User: The target is a permuted papain-like amidase of the YaeF/Yiix C92 family, from Coccolithovirus. Where does the starting minibinder sit on it?

Target: MFRNRRGNLPFQIAGIEMYIYPVDDDAIKFHDLQEGDIIAMEGKRVTSFVIAAASGKVSHVGQMMKLGGKLWLVESVDNINSSITRWDNEGCCPVRSGVSASALPTLMFLYKRSGVYRPTPALTEKELDIMRTEFLKLYGNPYETNLLMFLNAFTGMPTLWKRKNFYCSQLTAYLFRKAGRLNSQYNLIRYKTGNYRPNDLVNSIKCNYKGKLPGTKPIVFKRHVHTDEPTTS

Starting binder: MSVNILEMSYRDALRLLYSMLRELESKPDSPQNRSDIRSLKELIEAVKELARKEGIEGPENKESDKKVAIVV

Backbone model:
């Protein structure tokens, strides 16, 4: 381990990886995060995807989940930096791509903006157990990179909701749908297809903005505050 | 949390890191020890840079209400 530059990589000292972040007075602390919190993040690198999705600048979404007694960010990613601490499925086999989980504090150096959105009313233990069970079934499933799958949105809900491949907000939408928290009234086509953008997601789940994460600027979605839309069944 | 998070003032963080540096420098010379010292010096400089971005001059000598998180 011969190099670490400021900005994007951890520091390797005596076999220990160390990361630093400024603590902001208006940031939610990592210790105050709760299961089910939706984490929206915008990357530091500008990409053609970000530009093409000009309505939202969020490049990644995940949710907090307790796995093995500890809180992890559950996500679907195409490729993850090797310095990111991954949930190792209790010593079995950590997954670097697709449906998996990361230690949120270790990945924050990749992002310049963030937003924490907390479901309301609070998720019940049954709802959390449903999400955890479904995540474990999906663990290791590939990241979805085929944009033409969006064009298949007209084939029917059950087929799309049984997908093996997920991009970030699809996974979150899937888990919240299984828990009964995804509202179809916001956008019926997206509900039927499961093809959610981050903004659509937070507008389809009754949730409150709780703040930004340390070291980032906030993400506040348009028309998000408190949705009065009825609970979907 | 899945990792350990230590929150402290920038002055306290630098004091901790310099204490670690002194400990590493007291150990017998080795290629691994030299690498660890270099990395720790880089971390110290990174903390100083964060302090400057927060408007703190001379953070090792001046207490501030601003804090940094060290994740291990």
């Amino acid at each position: 381990m011969f190099r670490n530059r400021r900005g994007n990589l951890p520091f390797q000292i005596a076999g220990i990886e160390m990361y630093i972040y400024p603590v902001d007075d208006d940031a939610i602390k990592f210790h105050d995060l709760q299961e089910g919190d939706i984490i929206a993040m915008e990357g530091k690198r500008v990409t053609s995807f970000v530009i093409a999705a000009a309505s939202g600048k969020v490049s990644h979404v995940g949710q907090m989940m307790k796995l093995g007694g500890k809180l992890w960010l559950v996500e679907s990613v195409d490729n993850i930096n090797s310095s990111i601490t991954r949930w190792d499925n209790e010593g079995c086999c950590p997954v670097r791509s697709g449906v998996s989980a990361s230690a949120l504090p270790t990945l924050m150096f990749l992002y310049k903006r963030s937003g924490v959105y907390r479901p309301t009313p609070a998720l019940t233990e049954k709802e959390l157990d449903i999400m955890r069970t479904e995540f474990l079934k999906l663990y290791g499933n590939p990241y979805e990179t085929n944009l033409l799958m969006f064009l298949n949105a007209f084939t029917g809900m059950p087929t799309l909701w049984k997908r093996k491949n997920f991009y970030c907000s699809q996974l979150t939408a899937y888990l919240f749908r299984k828990a009964g928290r995804l509202n179809s009234q916001y956008n019926l086509i997206r509900y039927k297809t499961g093809n959610y953008r981050p903004n659509d997601l937070v507008n389809s789940i009754k949730c409150n903005y709780k703040g930004k994460l340390p070291g980032t600027k906030p993400i506040v979605f348009k028309r998000h505050v408190h949705t009065d839309e009825p609970t979907t069944s | 949390m899945s990792v350990n998070i230590l929150e402290m003032s920038y002055r306290d963080a630098l004091r901790l890191l310099y204490s670690m540096l002194r400990e590493l420098e007291s150990k017998p010379d080795s290629p691994q020890n030299r690498s660890d010292i270099r990395s720790l010096k880089e971390l110290i400089e990174a903390v100083k840079e964060l302090a400057r971005k927060e408007g703190i001059e001379g953070p090792e000598n001046k207490e501030s209400d601003k804090k940094v998180a060290i994740v291990v």

Advisor: It lies along the target's largely hydrophobic stretch from F11 to V23. The binder's second helix covers target F11, I13, M18 and I20, its C-terminal segment pairs with the backbone of Y19, Y21 and V23, and its N-terminus reaches L71 and P105. All structures and binding changes here are computational predictions, not observations.

User: What does E7→R/L50→F do?

Advisor: This variant is expected to be a much weaker binder, with no reliable placement. Binder E7 originally forms a salt bridge with target K29, and L50 rests against target I20 and P22. Charge reversal or crowding could each be responsible.

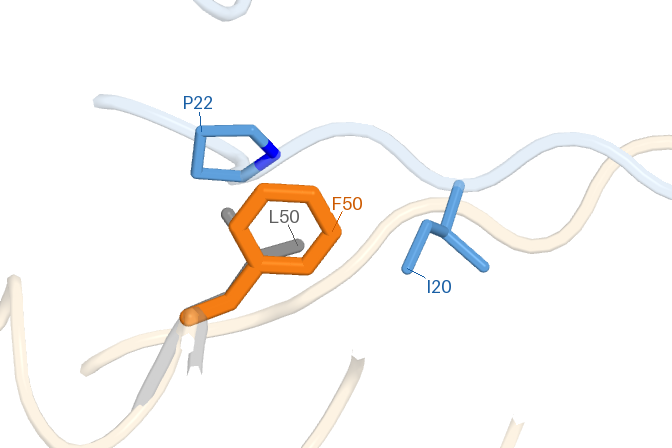
Binder L50→F overlaid on the parent pose near I20 and P22, with the old side chain gray, the new one orange and target residues blue. In every panel, a dashed line is a polar contact in that particular model; the discussion ignores those that don't recur across predictions.

User: And L50→G/K53→N?

Advisor: It is expected to be a stronger binder and becomes the parent sequence. Glycine gives up leucine's packing on target I20 and P22, while binder V47 and V68 gain target F2, and binder E54 no longer sits near the like-charged target D24. Position 53 has no lasting contact either way. Removing bulk may let the helix settle, though neither substitution is tested alone.

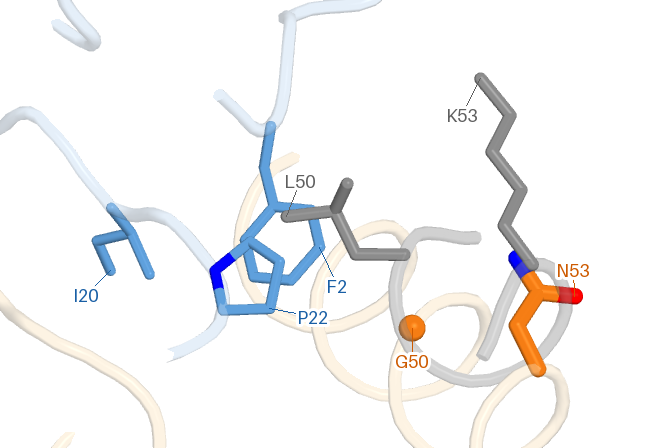
Binder L50→G/K53→N with target F2, I20 and P22.

User: What about V3→K/R38→E?

Advisor: A much weaker binder is expected. Binder position 3 trades target P105 for T85 and T106, hydrogen bonding to T85, while binder S2 loses a hydrogen bond to target L71. Position 38 has no steady contact, but its charge reversal could still matter.

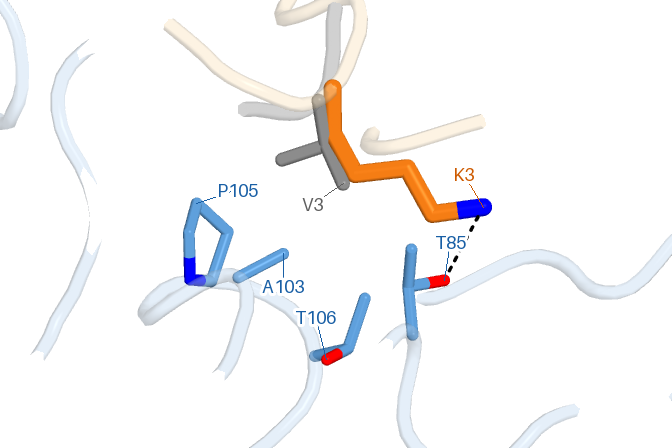
Binder V3→K with target T85, P105 and T106.

User: How does S2→M/S39→T fare?

Advisor: It is expected to be a much weaker binder, and its pose is uncertain. In the parent sequence, S2 and S39 hydrogen bond to the target backbone at L71 and Q12. Methionine lacks the hydroxyl, and threonine's extra methyl may fit poorly.

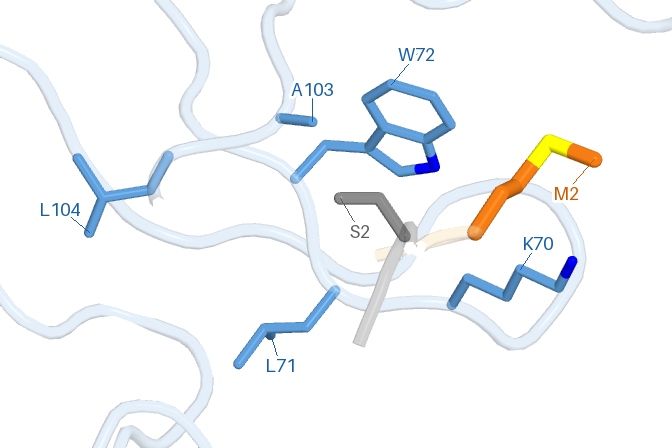
Binder S2→M overlaid on the parent pose near target L71, W72 and A103.

User: And S2→K/A69→P?

Advisor: Again the prediction is a much weaker binder without a dependable pose. Besides the loss of the serine hydroxyl, proline removes a backbone NH where binder A69 pairs with target Y21, plausibly disrupting the strand.

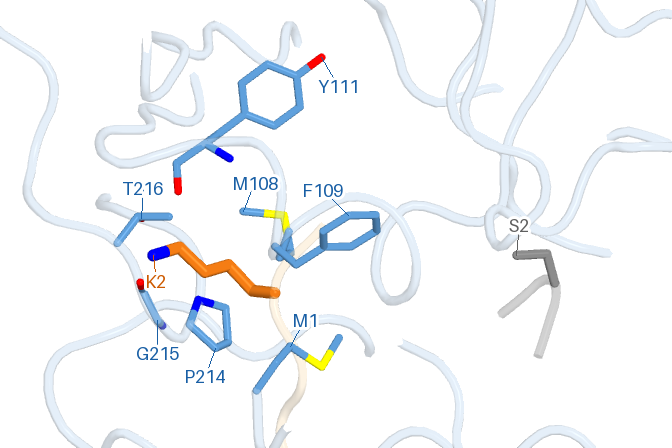
Binder S2→K overlaid on the parent pose, with target M108, F109 and Y111.

User: What about D36→M/A69→P?

Advisor: This too is expected to be a much weaker binder, with no clear docking. Binder D36 normally touches target I13 and hydrogen bonds to A14. The recurring proline is the likelier culprit, although it is not isolated.

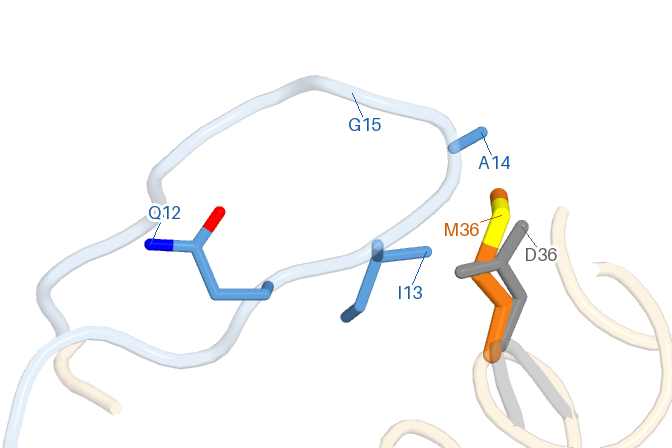
Binder D36→M overlaid on the parent pose near target I13 and A14.

User: What happens with L17→V/E54→F?

Advisor: The variant is expected to be a weaker binder. Binder F54 packs against target P22, which glutamate only grazes, but shortening binder L17 loses target I20. That hydrophobic loss may outweigh the gain.

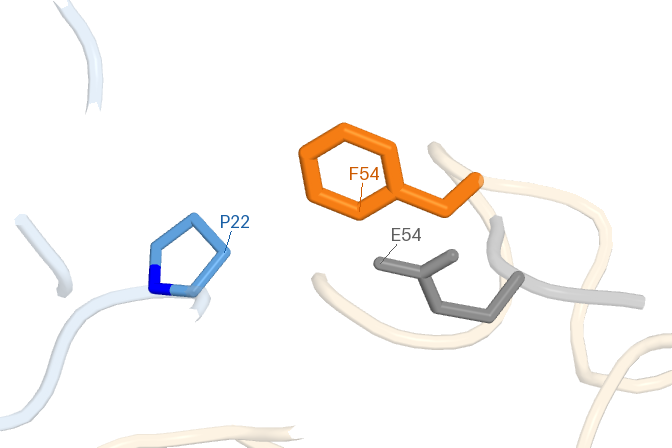
Binder E54→F beside target P22.

User: And S2→D/L43→Y?

Advisor: A much weaker binder is predicted, with no trustworthy pose. Aspartate cannot donate serine's side-chain hydrogen bond to target L71, and tyrosine may be too large where binder L43 meets target F11 and I20.

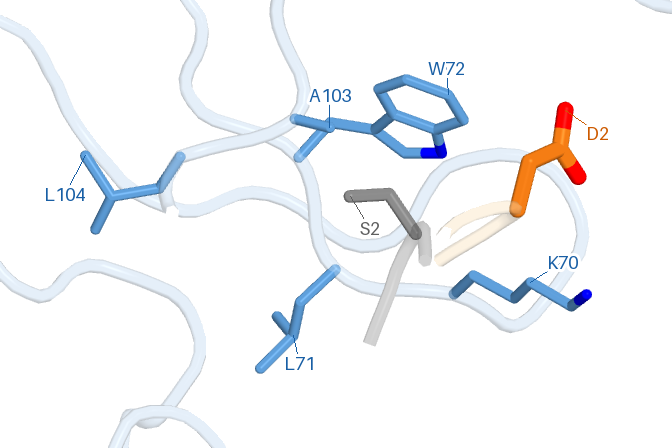
Binder S2→D with target L71, W72 and A103.

User: How about E42→F/E54→R?

Advisor: This is expected to be a stronger binder, and both substitutions carry forward. Binder position 42 leaves target R5 for I51, S83, I84 and T106, a partly hydrophobic patch that plausibly suits a ring. Binder R54 packs more fully against target P22 and hydrogen bonds to the backbone of M108 and G215. The pose shifts, bringing binder Y10 onto target F109 and taking binder M1 off target F30, L71 and P105. Either substitution could drive the gain.

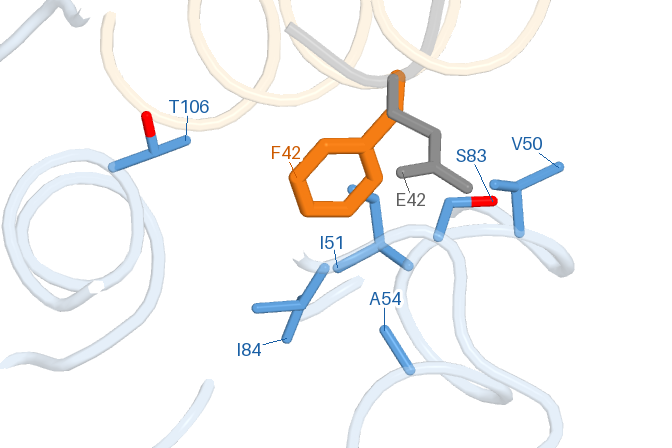
Binder E42→F with target I51, S83, I84 and T106, the old binder overlaid on the new pose.

User: What does M1→D/G50→Y do?

Advisor: It is expected to be a much weaker binder and cannot be placed reliably. In the parent sequence, M1 contacts target R5 and G50 skims target F109. Both aromatic replacements at position 50 accompany a lost pose, suggesting little room there.

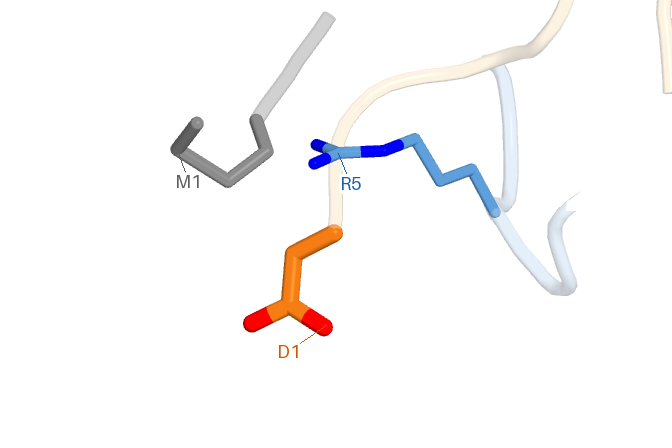
Binder M1→D overlaid on the parent pose near target R5.

User: And N53→E/A69→V?

Advisor: The expectation is a weaker binder. Binder V69 keeps the pairing with target Y21 and adds V23 and F30, but E53 loses asparagine's hydrogen bond to the target F109 backbone. The pose shifts and binder Y10 also leaves F109, which may explain the cost.

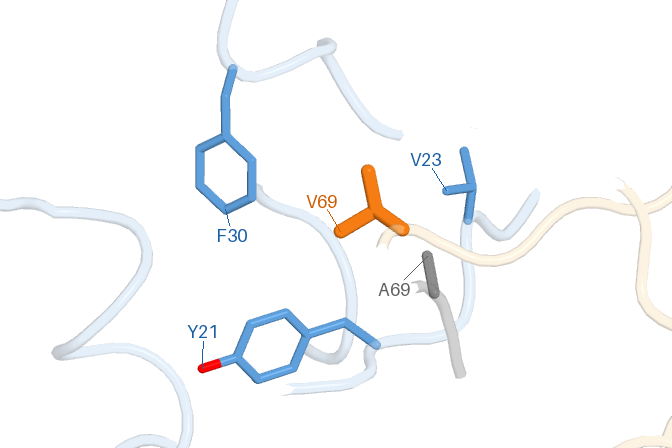
Binder A69→V with target Y21, V23 and F30.

User: What about V3→K/L40→A?

Advisor: It is expected to be a stronger binder and becomes the parent sequence. Binder position 3 stays peripheral, brushing target Y19 instead of R5 through G7. Binder A40 largely releases target I13, which binder M20 picks up, while binder S39 and L43 gain target F11. The smaller side chain may permit this repacking. V3→K also appears in an earlier setback, so its partner or the background probably matters.

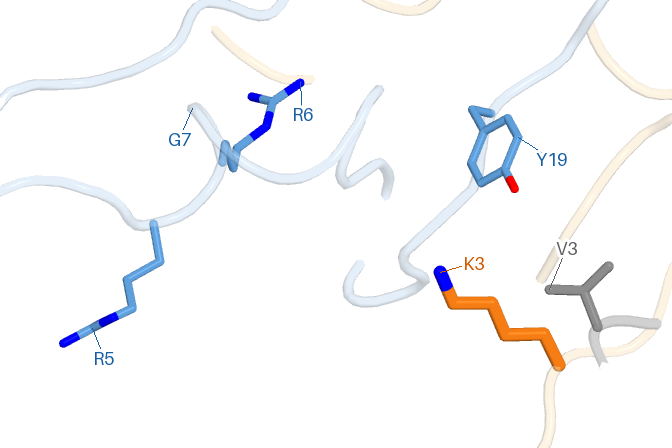
Binder V3→K with target R5, R6, G7 and Y19.

User: How does L24→T/N53→D fare?

Advisor: A much weaker binder is expected. Binder T24 retains little of leucine's contact with target I13. Binder D53 gains a salt bridge to target K44, but binder positions 50 and 53 both lose their hydrogen bonds to target F109. The new charge pair apparently cannot compensate.

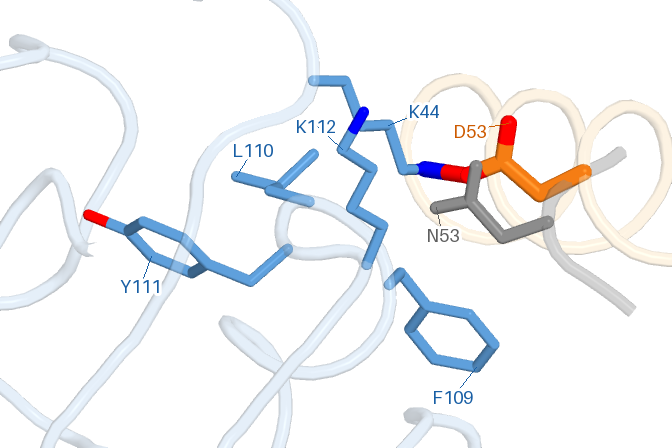
Binder N53→D with target K44, F109 and K112.

User: And M8→L/D36→R?

Advisor: Predicted binding is about unchanged, so the parent sequence stays. Binder position 8 remains off the interface. Binder R36 gives up target I13 and the A14 hydrogen bond and only brushes Q12 and G15, suggesting that aspartate is dispensable.

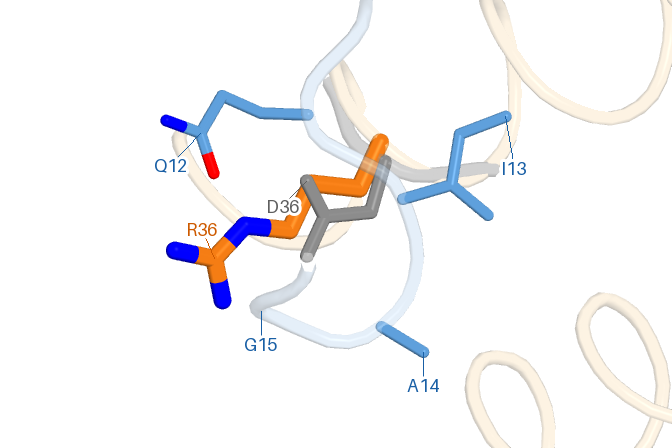
Binder D36→R with target Q12, I13, A14 and G15.

User: What about F42→T/I70→M?

Advisor: It is expected to bind about equally well and is not kept. Binder T42 retains target S83 and I84 and hydrogen bonds to the S82 backbone, but loses the ring's contacts with F11, F49 and L110. Binder M70 keeps target I20 and adds M18. Gains may offset losses as the pose shifts.

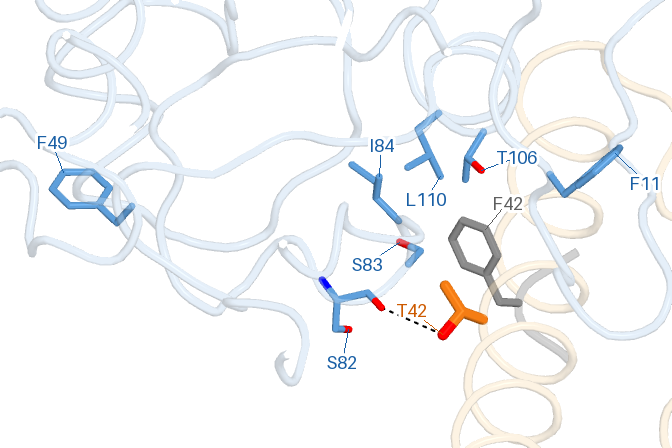
Binder F42→T with target F11, F49, S82, S83, I84 and L110.

User: And E7→F/N53→W?

Advisor: This variant is expected to be a weaker binder. Binder position 7 touches target V23 either way. Binder W53 lies against target K44 and K112, but the hydrogen bonds from binder positions 50 and 53 to target F109 disappear, as does binder R54's salt bridge with target D24. Added packing seems a poor replacement for these polar links.

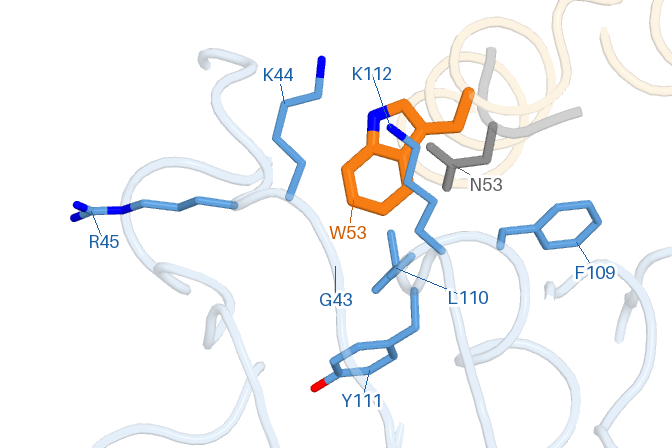
Binder N53→W with target K44, F109 and K112.

User: Which design comes out best overall?

Advisor: The one carrying V3→K/L40→A/E42→F/L50→G/K53→N/E54→R. It is expected to be a much stronger binder than the start, with a confidently modelled interface.

Final binder: MSKNILEMSYRDALRLLYSMLRELESKPDSPQNRSDIRSAKFLIEAVKEGARNRGIEGPENKESDKKVAIVV

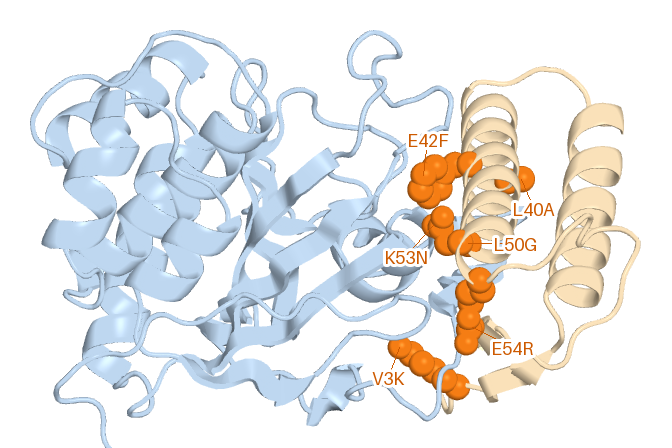
The final complex, with the target pale blue, the binder pale orange and side chains that differ from the start as orange spheres.

User: What does this target want from a binder?

Advisor: The predictions favor backbone pairing from binder K67, A69 and V71 to target V23, Y21 and Y19, flanked by hydrophobic packing. Binder M20 and L24 cover target I13, binder L43 covers target F11 and I20, and binder Y10, A46, V47 and V68 surround target F109.

Along the binder's second helix, they favor small residues at 40 and 50, with G50 and N53 hydrogen bonding to the target F109 backbone, and arginine at 54 to meet target D24. Phenylalanine suits binder position 42, although threonine is comparable alongside M70, and position 36 tolerates arginine.

They argue against proline in the pairing strand, aromatic bulk at binder position 50, and acidic residues or tryptophan at 53. Shortening binder L17 or L24, enlarging L43, or replacing S2 while it bonds to target L71 also accompanies weaker predicted binding. Because the substitutions come in pairs, each single-position preference remains an inference.